The target was the ribonuclease toxin immunity protein CdiI, from Gammaproteobacteria: MNELFGQPYNEADPCWVVMCYMDIMYSDGRFIRAIECIVNRWGYSTDGAYCNFPDENSPFDEEHFEGVEFSYGYPPKDEDTIVVSEAVCSKFIRLACEKYLQRHPGTIKGTVLFSLL

The starting binder was a nanobody: EVQLLESGGGEVQPGGSLRLSCAASGFLESFDLLSWYRQAPGKQREWVSTIYRDRLRLYAESVKGRFTISRDNAKNTLYLQMSSLRAEDTAVYYCAADSLDSGDPSAGDDDDVEYWGQGTLVTVKP

A model of the two together, with the target as the first chain:
């Protein structure tokens, strides 16, 4: 199973974008890298799945927000973008990591993932 | 392309010590995970130790307290200091390099290794 949360998502829940992001990172084999980047507030994006942190020093107004931005698409549309609080982001990180560790018990990469939390 | 070359293997008496080295042709700093594996004759390859960057060192239960993994980024070299060696430590030892962004989520730890060394033989006399 190459999805941690799994389709179909409940699109009435705007946090579906966060679950979609985590599932894409997992299916692409980039999940642990993504978690490492997010916990360090660097963000991490691939083609069509984006996680961004605000940059108040950016010359671009769209980088002046509060929270953590997740989006999906080529290009992302407003309806496929959500900004969540850092607390909500941490909740989804915990849920996604729990699912990862359940699927990969006793692995080196699972132990590294746990150490990032 | 990165090439890994182990050295430092040899024969040793029980209770003895050896230090294995793994020299790389590319930058070891570019890999998230540097590991030692070993394969005894007639057995499956088994994991020995991993260092995650310069932060976390992990050991198989069978070697914990006797082996120490380390790296020297200036020398571009991974080390395994082995002490209190036992007959069951006899194996060909391989270094391995990998990253956290490999492309197969279902791969086991050693199935997803990007680069392997050619191995160095450690023989602990009975």
């Amino acid at each position: 199973m190459n999805e941690l949360f799994g389709q179909p998502y409940n699109e009435a829940d705007p946090c579906w974008v966060v679950m979609c992001y985590m599932d894409i990172m997992y299916s692409d084999g980039r999940f642990i890298r993504a978690i490492e980047c997010i916990v360090n507030r660097w963000g991490y994006s691939t083609d069509g799945a984006y996680c961004n942190f605000p940059d108040e020093n950016s010359p671009f107004d769209e980088e002046h927000f509060e929270g953590v931005e997740f989006s999906y698409g080529y290009p992302p549309k407003d309806e496929d973008t959500i900004v969540v609080s850092e607390a909500v982001c941490s909740k989804f990180i915990r849920l996604a990591c729990e699912k990862y560790l359940q699927r990969h018990p006793g692995t080196i990469k699972g132990t590294v993932l746990f150490s990032l939390l | 392309e990165v090439q890994l070359l182990e050295s430092g293997g040899g024969e040793v008496q029980p209770g003895g010590s050896l230090r294995l080295s793994c020299a790389a042709s590319g930058f070891l700093e570019s890999f998230d995970l540097l590991s030692w594996y070993r394969q005894a004759p007639g057995k499956q390859r088994e994991w020995v130790s991993t260092i995650y960057r310069d932060r976390l060192r992990l050991y198989a239960e069978s070697v914990k307290g006797r082996f120490t993994i380390s790296r020297d980024n200036a020398k571009n070299t991974l080390y395994l200091q082995m002490s209190s060696l036992r007959a069951e430590d006899t194996a060909v030892y391989y270094c391995a390099a990998d990253s956290l962004d490999s492309g197969d989520p279902s791969a086991g730890d050693d199935d997803d290794v990007e680069y392997w060394g050619q191995g160095t033989l450690v023989t602990v006399k009975p």

The site was mostly helical. It offered charged side chains at Arg33, Glu36 and Lys109, alongside hydrophobic ones at Ile32, Ile108, Val112 and Leu116. Numbering here runs sequentially along each chain, without an antibody scheme. All structures and binding effects were computed, and none was tested experimentally.

## Round 1: L100I

After L100I, the predicted affinity was higher. In CDR3, Leu100 had rested against the target's Ile32 and Arg33. Isoleucine kept both and also reached Val112, so its branching probably fitted this hydrophobic patch better. The binder's Leu56 and Ser99 gained contacts too, and this became the current lead.

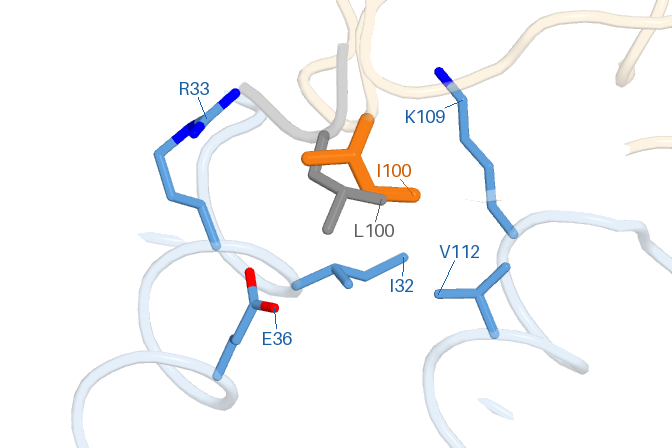
L100I, with the old side chain gray, the new one orange, and target residues including Ile32, Arg33 and Val112 blue. Only one of the repeated predictions is pictured each time, with dashes for its possible hydrogen bonds; the text goes by what most predictions agree on, which may be fewer bonds.

## Round 2: R53G, G103D, G108D

Together, R53G, G103D and G108D were predicted to improve binding. In CDR2, Arg53 had paired with the target's Glu36 but sat near its positive Arg33; glycine removed both attraction and repulsion. In CDR3, Asp108 gained a hydrogen bond to target His104 and contact with Thr107, while Asp103 found no steady partner. No single mutation could take the credit, and all three were carried forward.

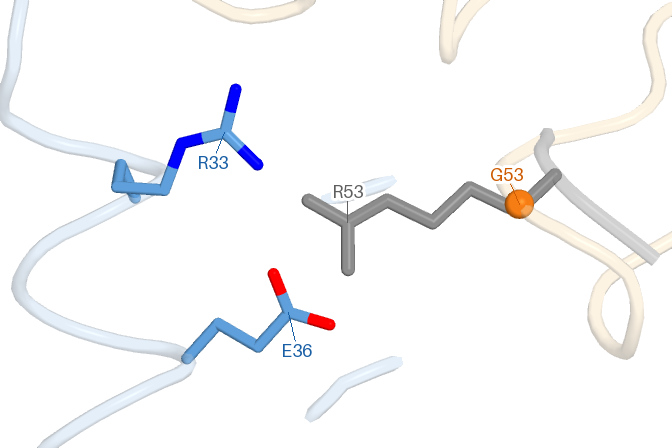
R53G beside target Arg33 and Glu36.

## Round 3: L33G, S99G, D109E

With L33G, S99G and D109E, modeled affinity sank far below the current lead's. The binder's Leu33 and Ser99 had engaged target Lys109, and its Asp109 had bonded to the backbone of target Ile108. The variant could not be placed reliably. Two new glycines may have loosened the loops.

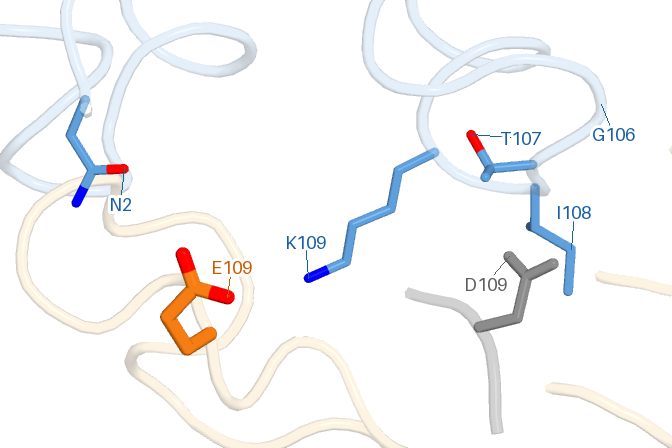
D109E, laid onto the earlier pose, near target Thr107, Ile108 and Lys109.

## Round 4: D98G, D101L, S102I

For D98G, D101L and S102I, binding was expected to fall sharply. In CDR3, Asp101 had formed a salt bridge with target Arg33, and Ser102 a backbone hydrogen bond with target Gly29. No dependable complex emerged. Removing two negative charges opposite a basic surface was one plausible cause.

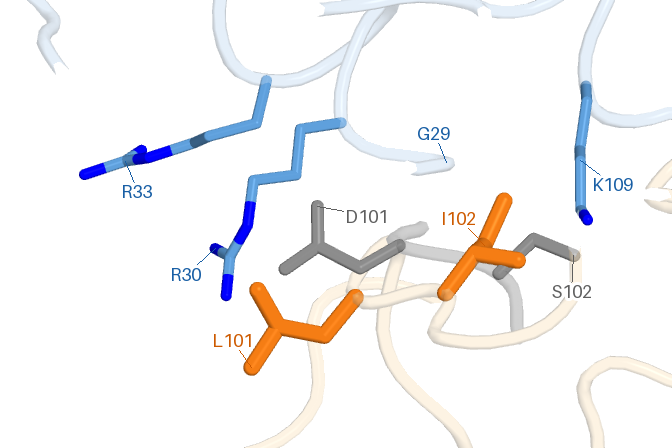
D101L and S102I with target Gly29, Arg30, Arg33 and Lys109.

## Round 5: D101P

After D101P alone, computed affinity was much lower, with no convincing bound arrangement. Asp101 had lain against the target's Arg30 and Arg33. Proline both removes the charge and constrains the backbone, and either could have mattered.

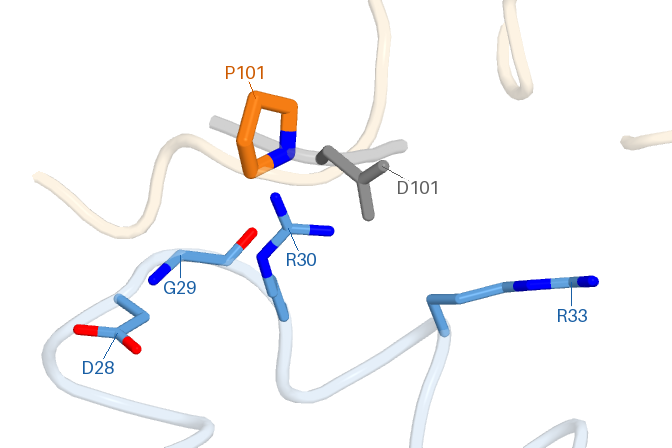
D101P near target Arg30 and Arg33.

## Round 6: L56F, D101E, S102Q

The L56F, D101E and S102Q variant was predicted to be far less able to bind. Its placement was uncertain, although glutamate preserved the charge facing target Arg33. The extra length may have hurt, but so might glutamine, or a bulky ring where Leu56 had met target Val112 and Ser115.

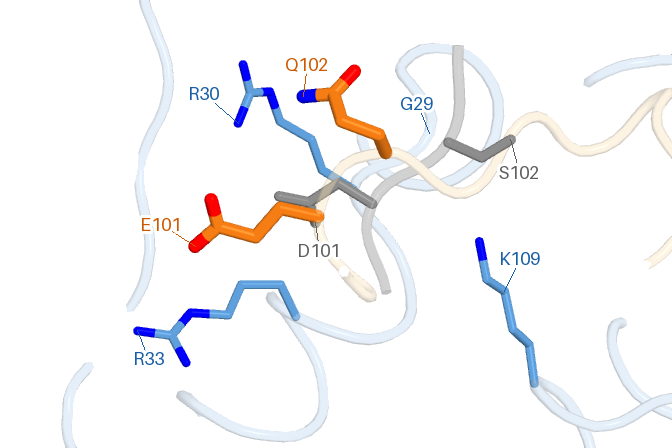
D101E and S102Q with target Gly29, Arg30 and Arg33.

## Round 7: D32Y

With D32Y, predicted affinity dropped well below the current lead's. In CDR1, Asp32 had made a salt bridge to target Arg33. Tyrosine still touched and hydrogen-bonded to that arginine, but lacked the charge, and the binder's Asp101 lost its bridge too. Arg33 appeared to prefer acidic partners.

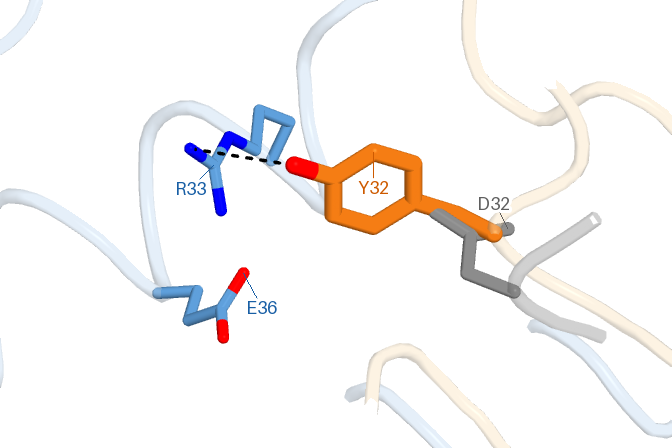
D32Y beside target Arg33 and Glu36.

## Round 8: R57P, P105Y, D108F

For R57P, P105Y and D108F, the model expected binding to fall. Pro105 had leaned on target Tyr26, whereas tyrosine only grazed target Asn2 and Ser27. Phe108 gave up contacts with target His104 and Thr107, and the binder's Asp109 let go of target Ile108. Position 57 had no steady contact either way.

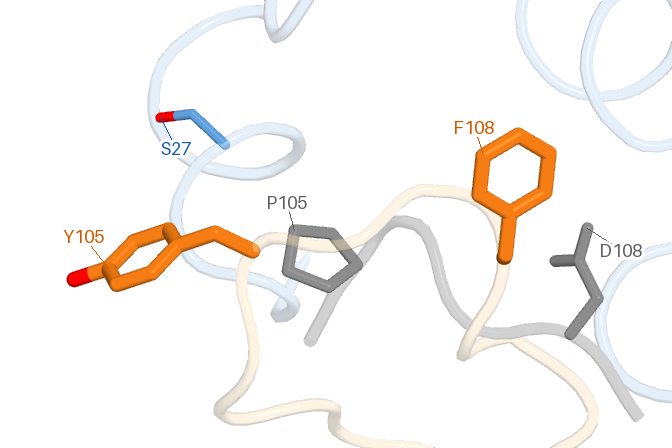
P105Y and D108F near target Ser27, with the old binder laid onto the new pose.

## Round 9: L56I, P105Y, D108F

After L56I, P105Y and D108F, predicted affinity was about the same, and the current lead stayed. This time Tyr105 met target Tyr26 and His104, and Ile56 met target Ser115 and Leu116. Phe108 again lacked a steady partner. The difference from the previous round could have come from adding Ile56 or from keeping Arg57.

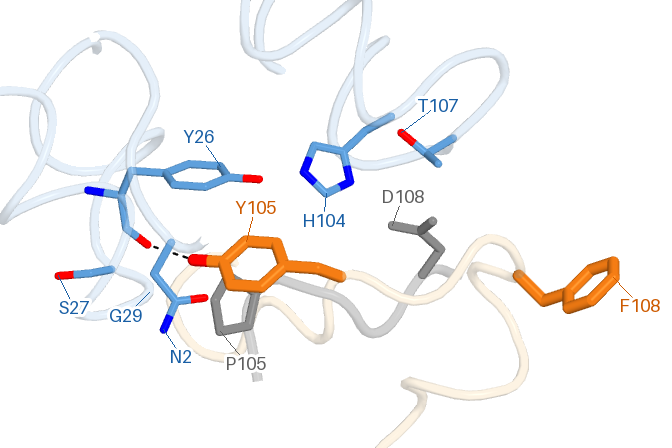
P105Y and D108F with target Tyr26, His104 and Thr107.

## Round 10: L56Q

L56Q was predicted to leave the nanobody less able to bind. This CDR2 glutamine gained a hydrogen bond to target Ser115 but lost leucine's contact with Val112. The binder's Asp108 also lost its bond to target His104. A polar contact apparently did not repay the lost hydrophobic packing.

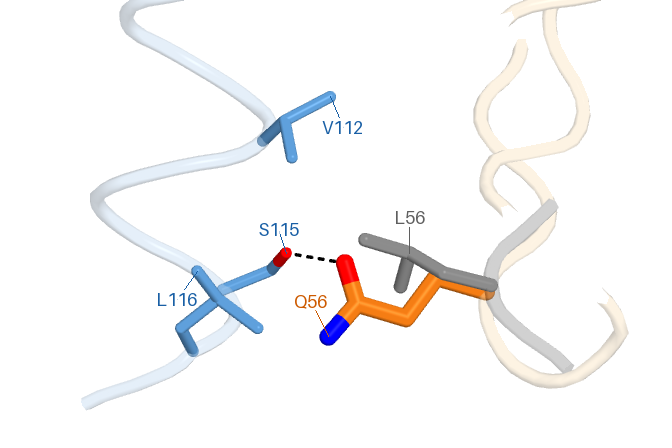
L56Q beside target Val112, Ser115 and Leu116.

## Round 11: Y52A

With Y52A, modeled affinity fell far below the current lead's. In CDR2, Tyr52 had done two jobs, hydrogen-bonding to target Glu36 while covering Val112 and Leu116. Alanine merely brushed Val112. New contacts from the binder's Asp103 evidently could not make up for the missing ring and hydroxyl.

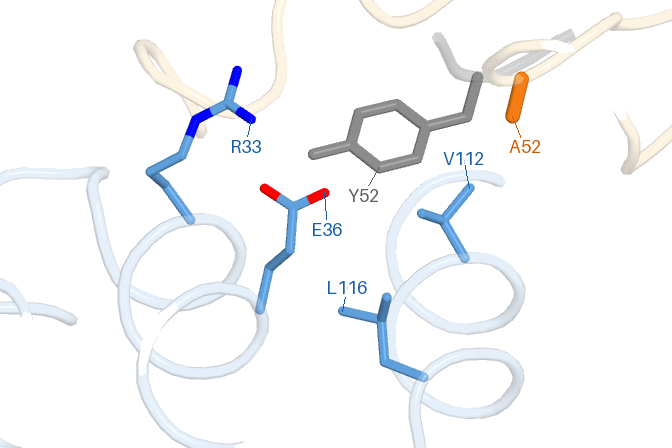
Y52A with target Glu36, Val112 and Leu116.

## Round 12: L58F, D98I, I100V

For L58F, D98I and I100V, binding was expected to fall steeply. Phe58 added contact with target Ser115, but the shorter Val100 no longer reached target Val112, and the binder's Leu56 lost its packing. Ile98, like the aspartate before it, only skimmed target Lys109. Poorer coverage of Val112 may have contributed.

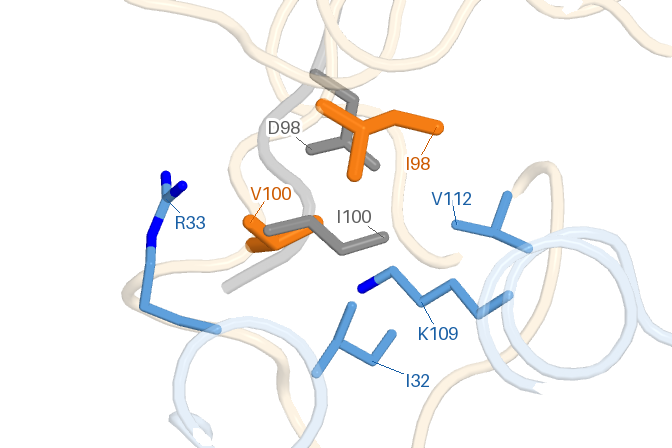
I100V and D98I with target Ile32, Arg33, Lys109 and Val112.

## Round 13: L58M, I100Q, D112Q

After L58M, I100Q and D112Q, computed affinity was far lower. The binder's Leu58 and Ile100 had both touched target Val112, and its Asp112 had paired with target Lys109. A polar glutamine may have suited Ile100's hydrophobic setting poorly, but without a trustworthy pose the cause stayed open.

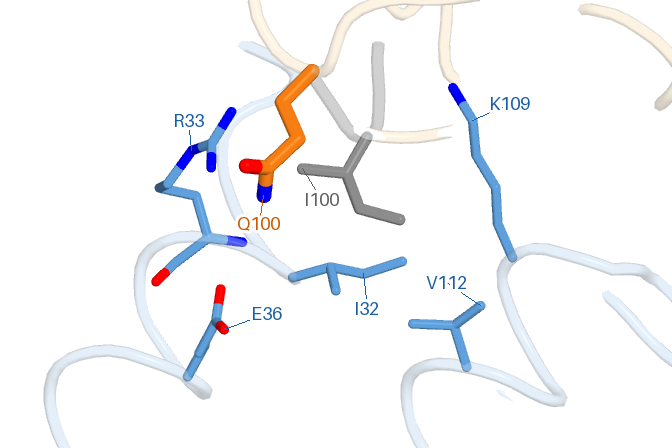
I100Q, laid onto the earlier pose, near target Ile32, Arg33 and Val112.

## Round 14: F31L, L56I, D104G

The F31L, L56I and D104G variant was predicted to bind better. Ile56 traded target Val112 for Leu116 while keeping Ser115. Gly104 lightly touched the target from Tyr26 to Gly29, perhaps helped by shedding a negative charge near target Asp28. Leu31 made no steady contact.

The binder's Ile100 and Ser102 also gained backbone hydrogen bonds to target Lys109 and Arg30, respectively. Its Asp112 salt bridge and the bond from Asp108 to target His104 were lost. All three mutations entered the current lead, their separate contributions unresolved.

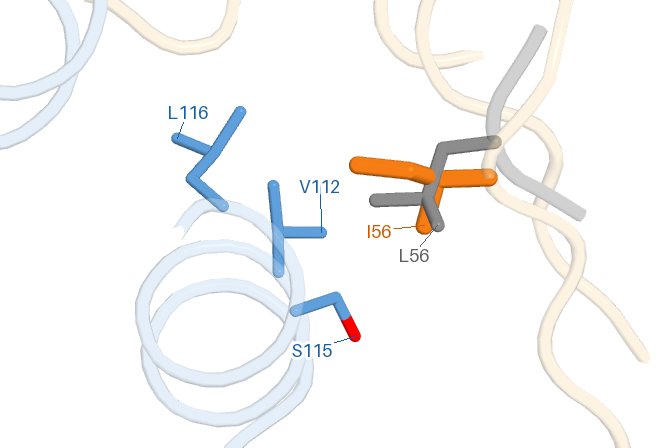
L56I beside target Val112, Ser115 and Leu116.

## Round 15: I56L, G104S, D108Y

With I56L, G104S and D108Y, predicted affinity sank below the current lead's. In that lead, Asp108 had come to bond with the backbone of target Ile108 and Lys109. Tyrosine instead lay around target Tyr26, Gly29 and Tyr100, and these contacts may have been a poor exchange. Meanwhile, Leu56 returned from target Leu116 to Val112, and Ser104 had no steady partner.

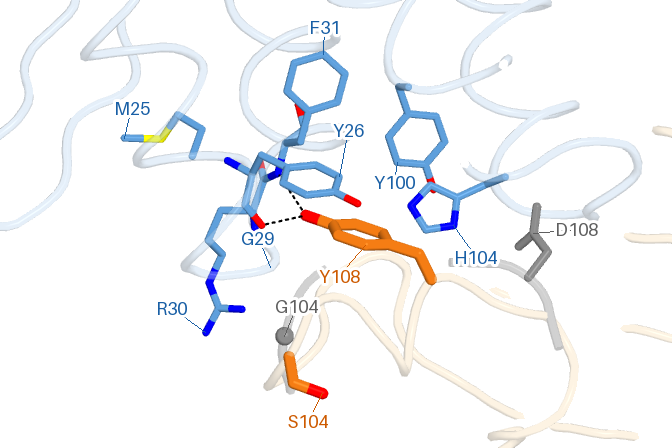
D108Y and G104S near target Tyr26, Gly29, Tyr100 and His104, with the old binder laid onto the new pose.

## Round 16: I56Y, S102Q, G104I

For I56Y, S102Q and G104I, the model expected much weaker binding. Tyr56 kept the same partners, Gln102 retained the backbone bond to target Gly29, and Ile104 met target Tyr26. However, the binder's Ile100 lost its backbone bond, while Asp101 and Pro105 lost packing against target Arg33 and Tyr26. Added bulk may have shifted CDR3, though the contacts did not clearly explain so large a drop.

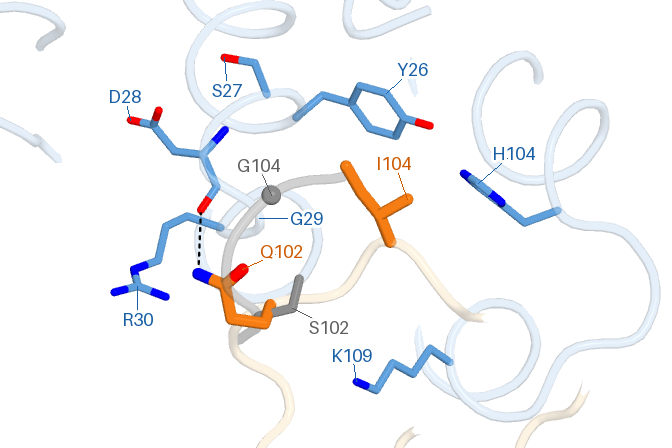
S102Q and G104I with target Tyr26, Gly29, Arg30 and Lys109.

## Round 17: L28I

After L28I, predicted affinity was essentially unchanged. Neither side chain at this CDR1 position made steady contact with the target, and the mutation was not kept.

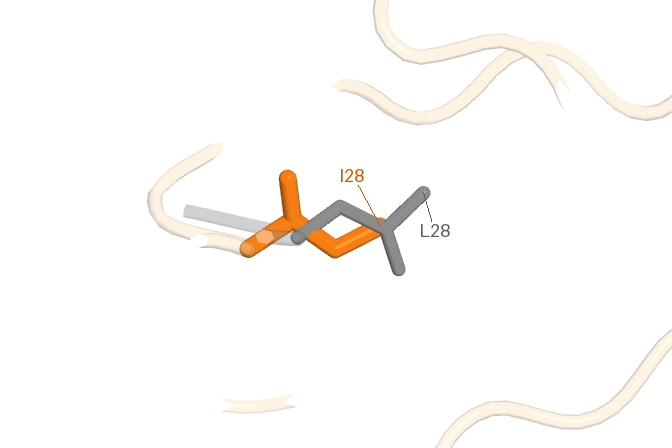
L28I, with no target residue close enough to draw.

## Round 18: L33F, Y52R, D101Y

The L33F, Y52R and D101Y variant was predicted to be much less able to bind, and had no reliable placement. The replaced side chains had engaged target Lys109, Glu36 and Arg33, respectively. Adding a positive charge and removing a negative one probably suited this basic region badly.

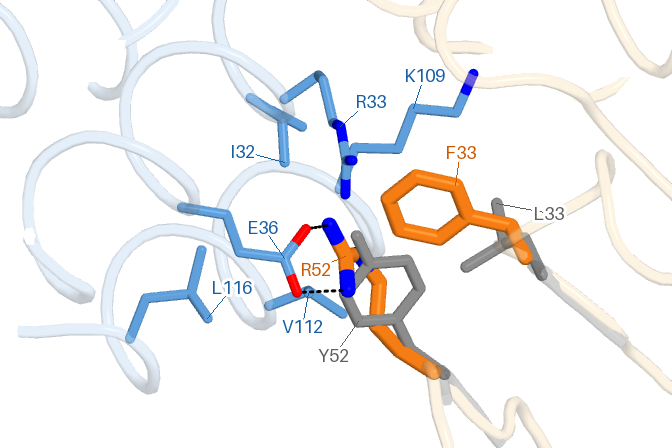
Y52R and L33F with target Glu36, Lys109, Val112 and Leu116.

## What the predictions favored

The best design came from round 14 and was predicted to bind far better than the start. It carried F31L, R53G, L56I, L100I, G103D, D104G and G108D: EVQLLESGGGEVQPGGSLRLSCAASGFLESLDLLSWYRQAPGKQREWVSTIYGDRIRLYAESVKGRFTISRDNAKNTLYLQMSSLRAEDTAVYYCAADSIDSDGPSADDDDDVEYWGQGTLVTVKP

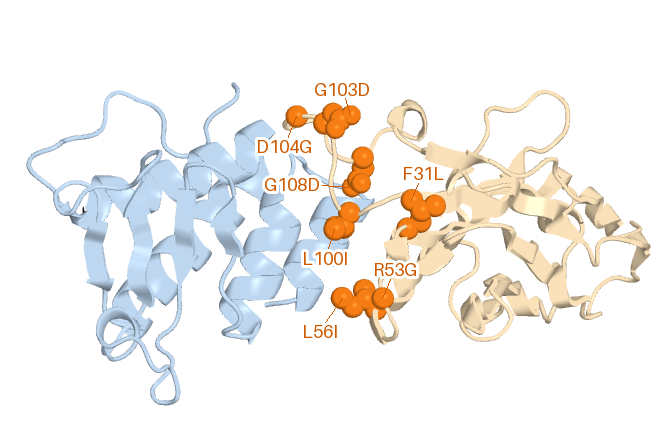
The final complex, with the target pale blue, the binder pale orange and the changed side chains as orange spheres.

The predictions favored a closely fitted hydrophobic center. The binder's Ile100 covered target Ile32 and Val112, while its Tyr52 combined ring packing with a hydrogen bond to target Glu36. An aliphatic residue at binder position 56 extended that patch. Trp47 and Thr50 of the binder rested on target Ile108 but were never varied.

Around that center, they favored acidic side chains: Asp32 and Asp101 facing target Arg33, and Asp108 against the backbone of target Ile108 and Lys109. CDR3 backbone hydrogen bonds completed the interface. Asp108 and the glycines at 53 and 104 were supported only in combination with other mutations.

The clearest things to avoid were trading the acids at binder positions 32 and 101 for neutral residues, trimming Tyr52, and making position 56 polar. Larger aromatic replacements sometimes made new contacts, but no variant carrying one was predicted to bind better.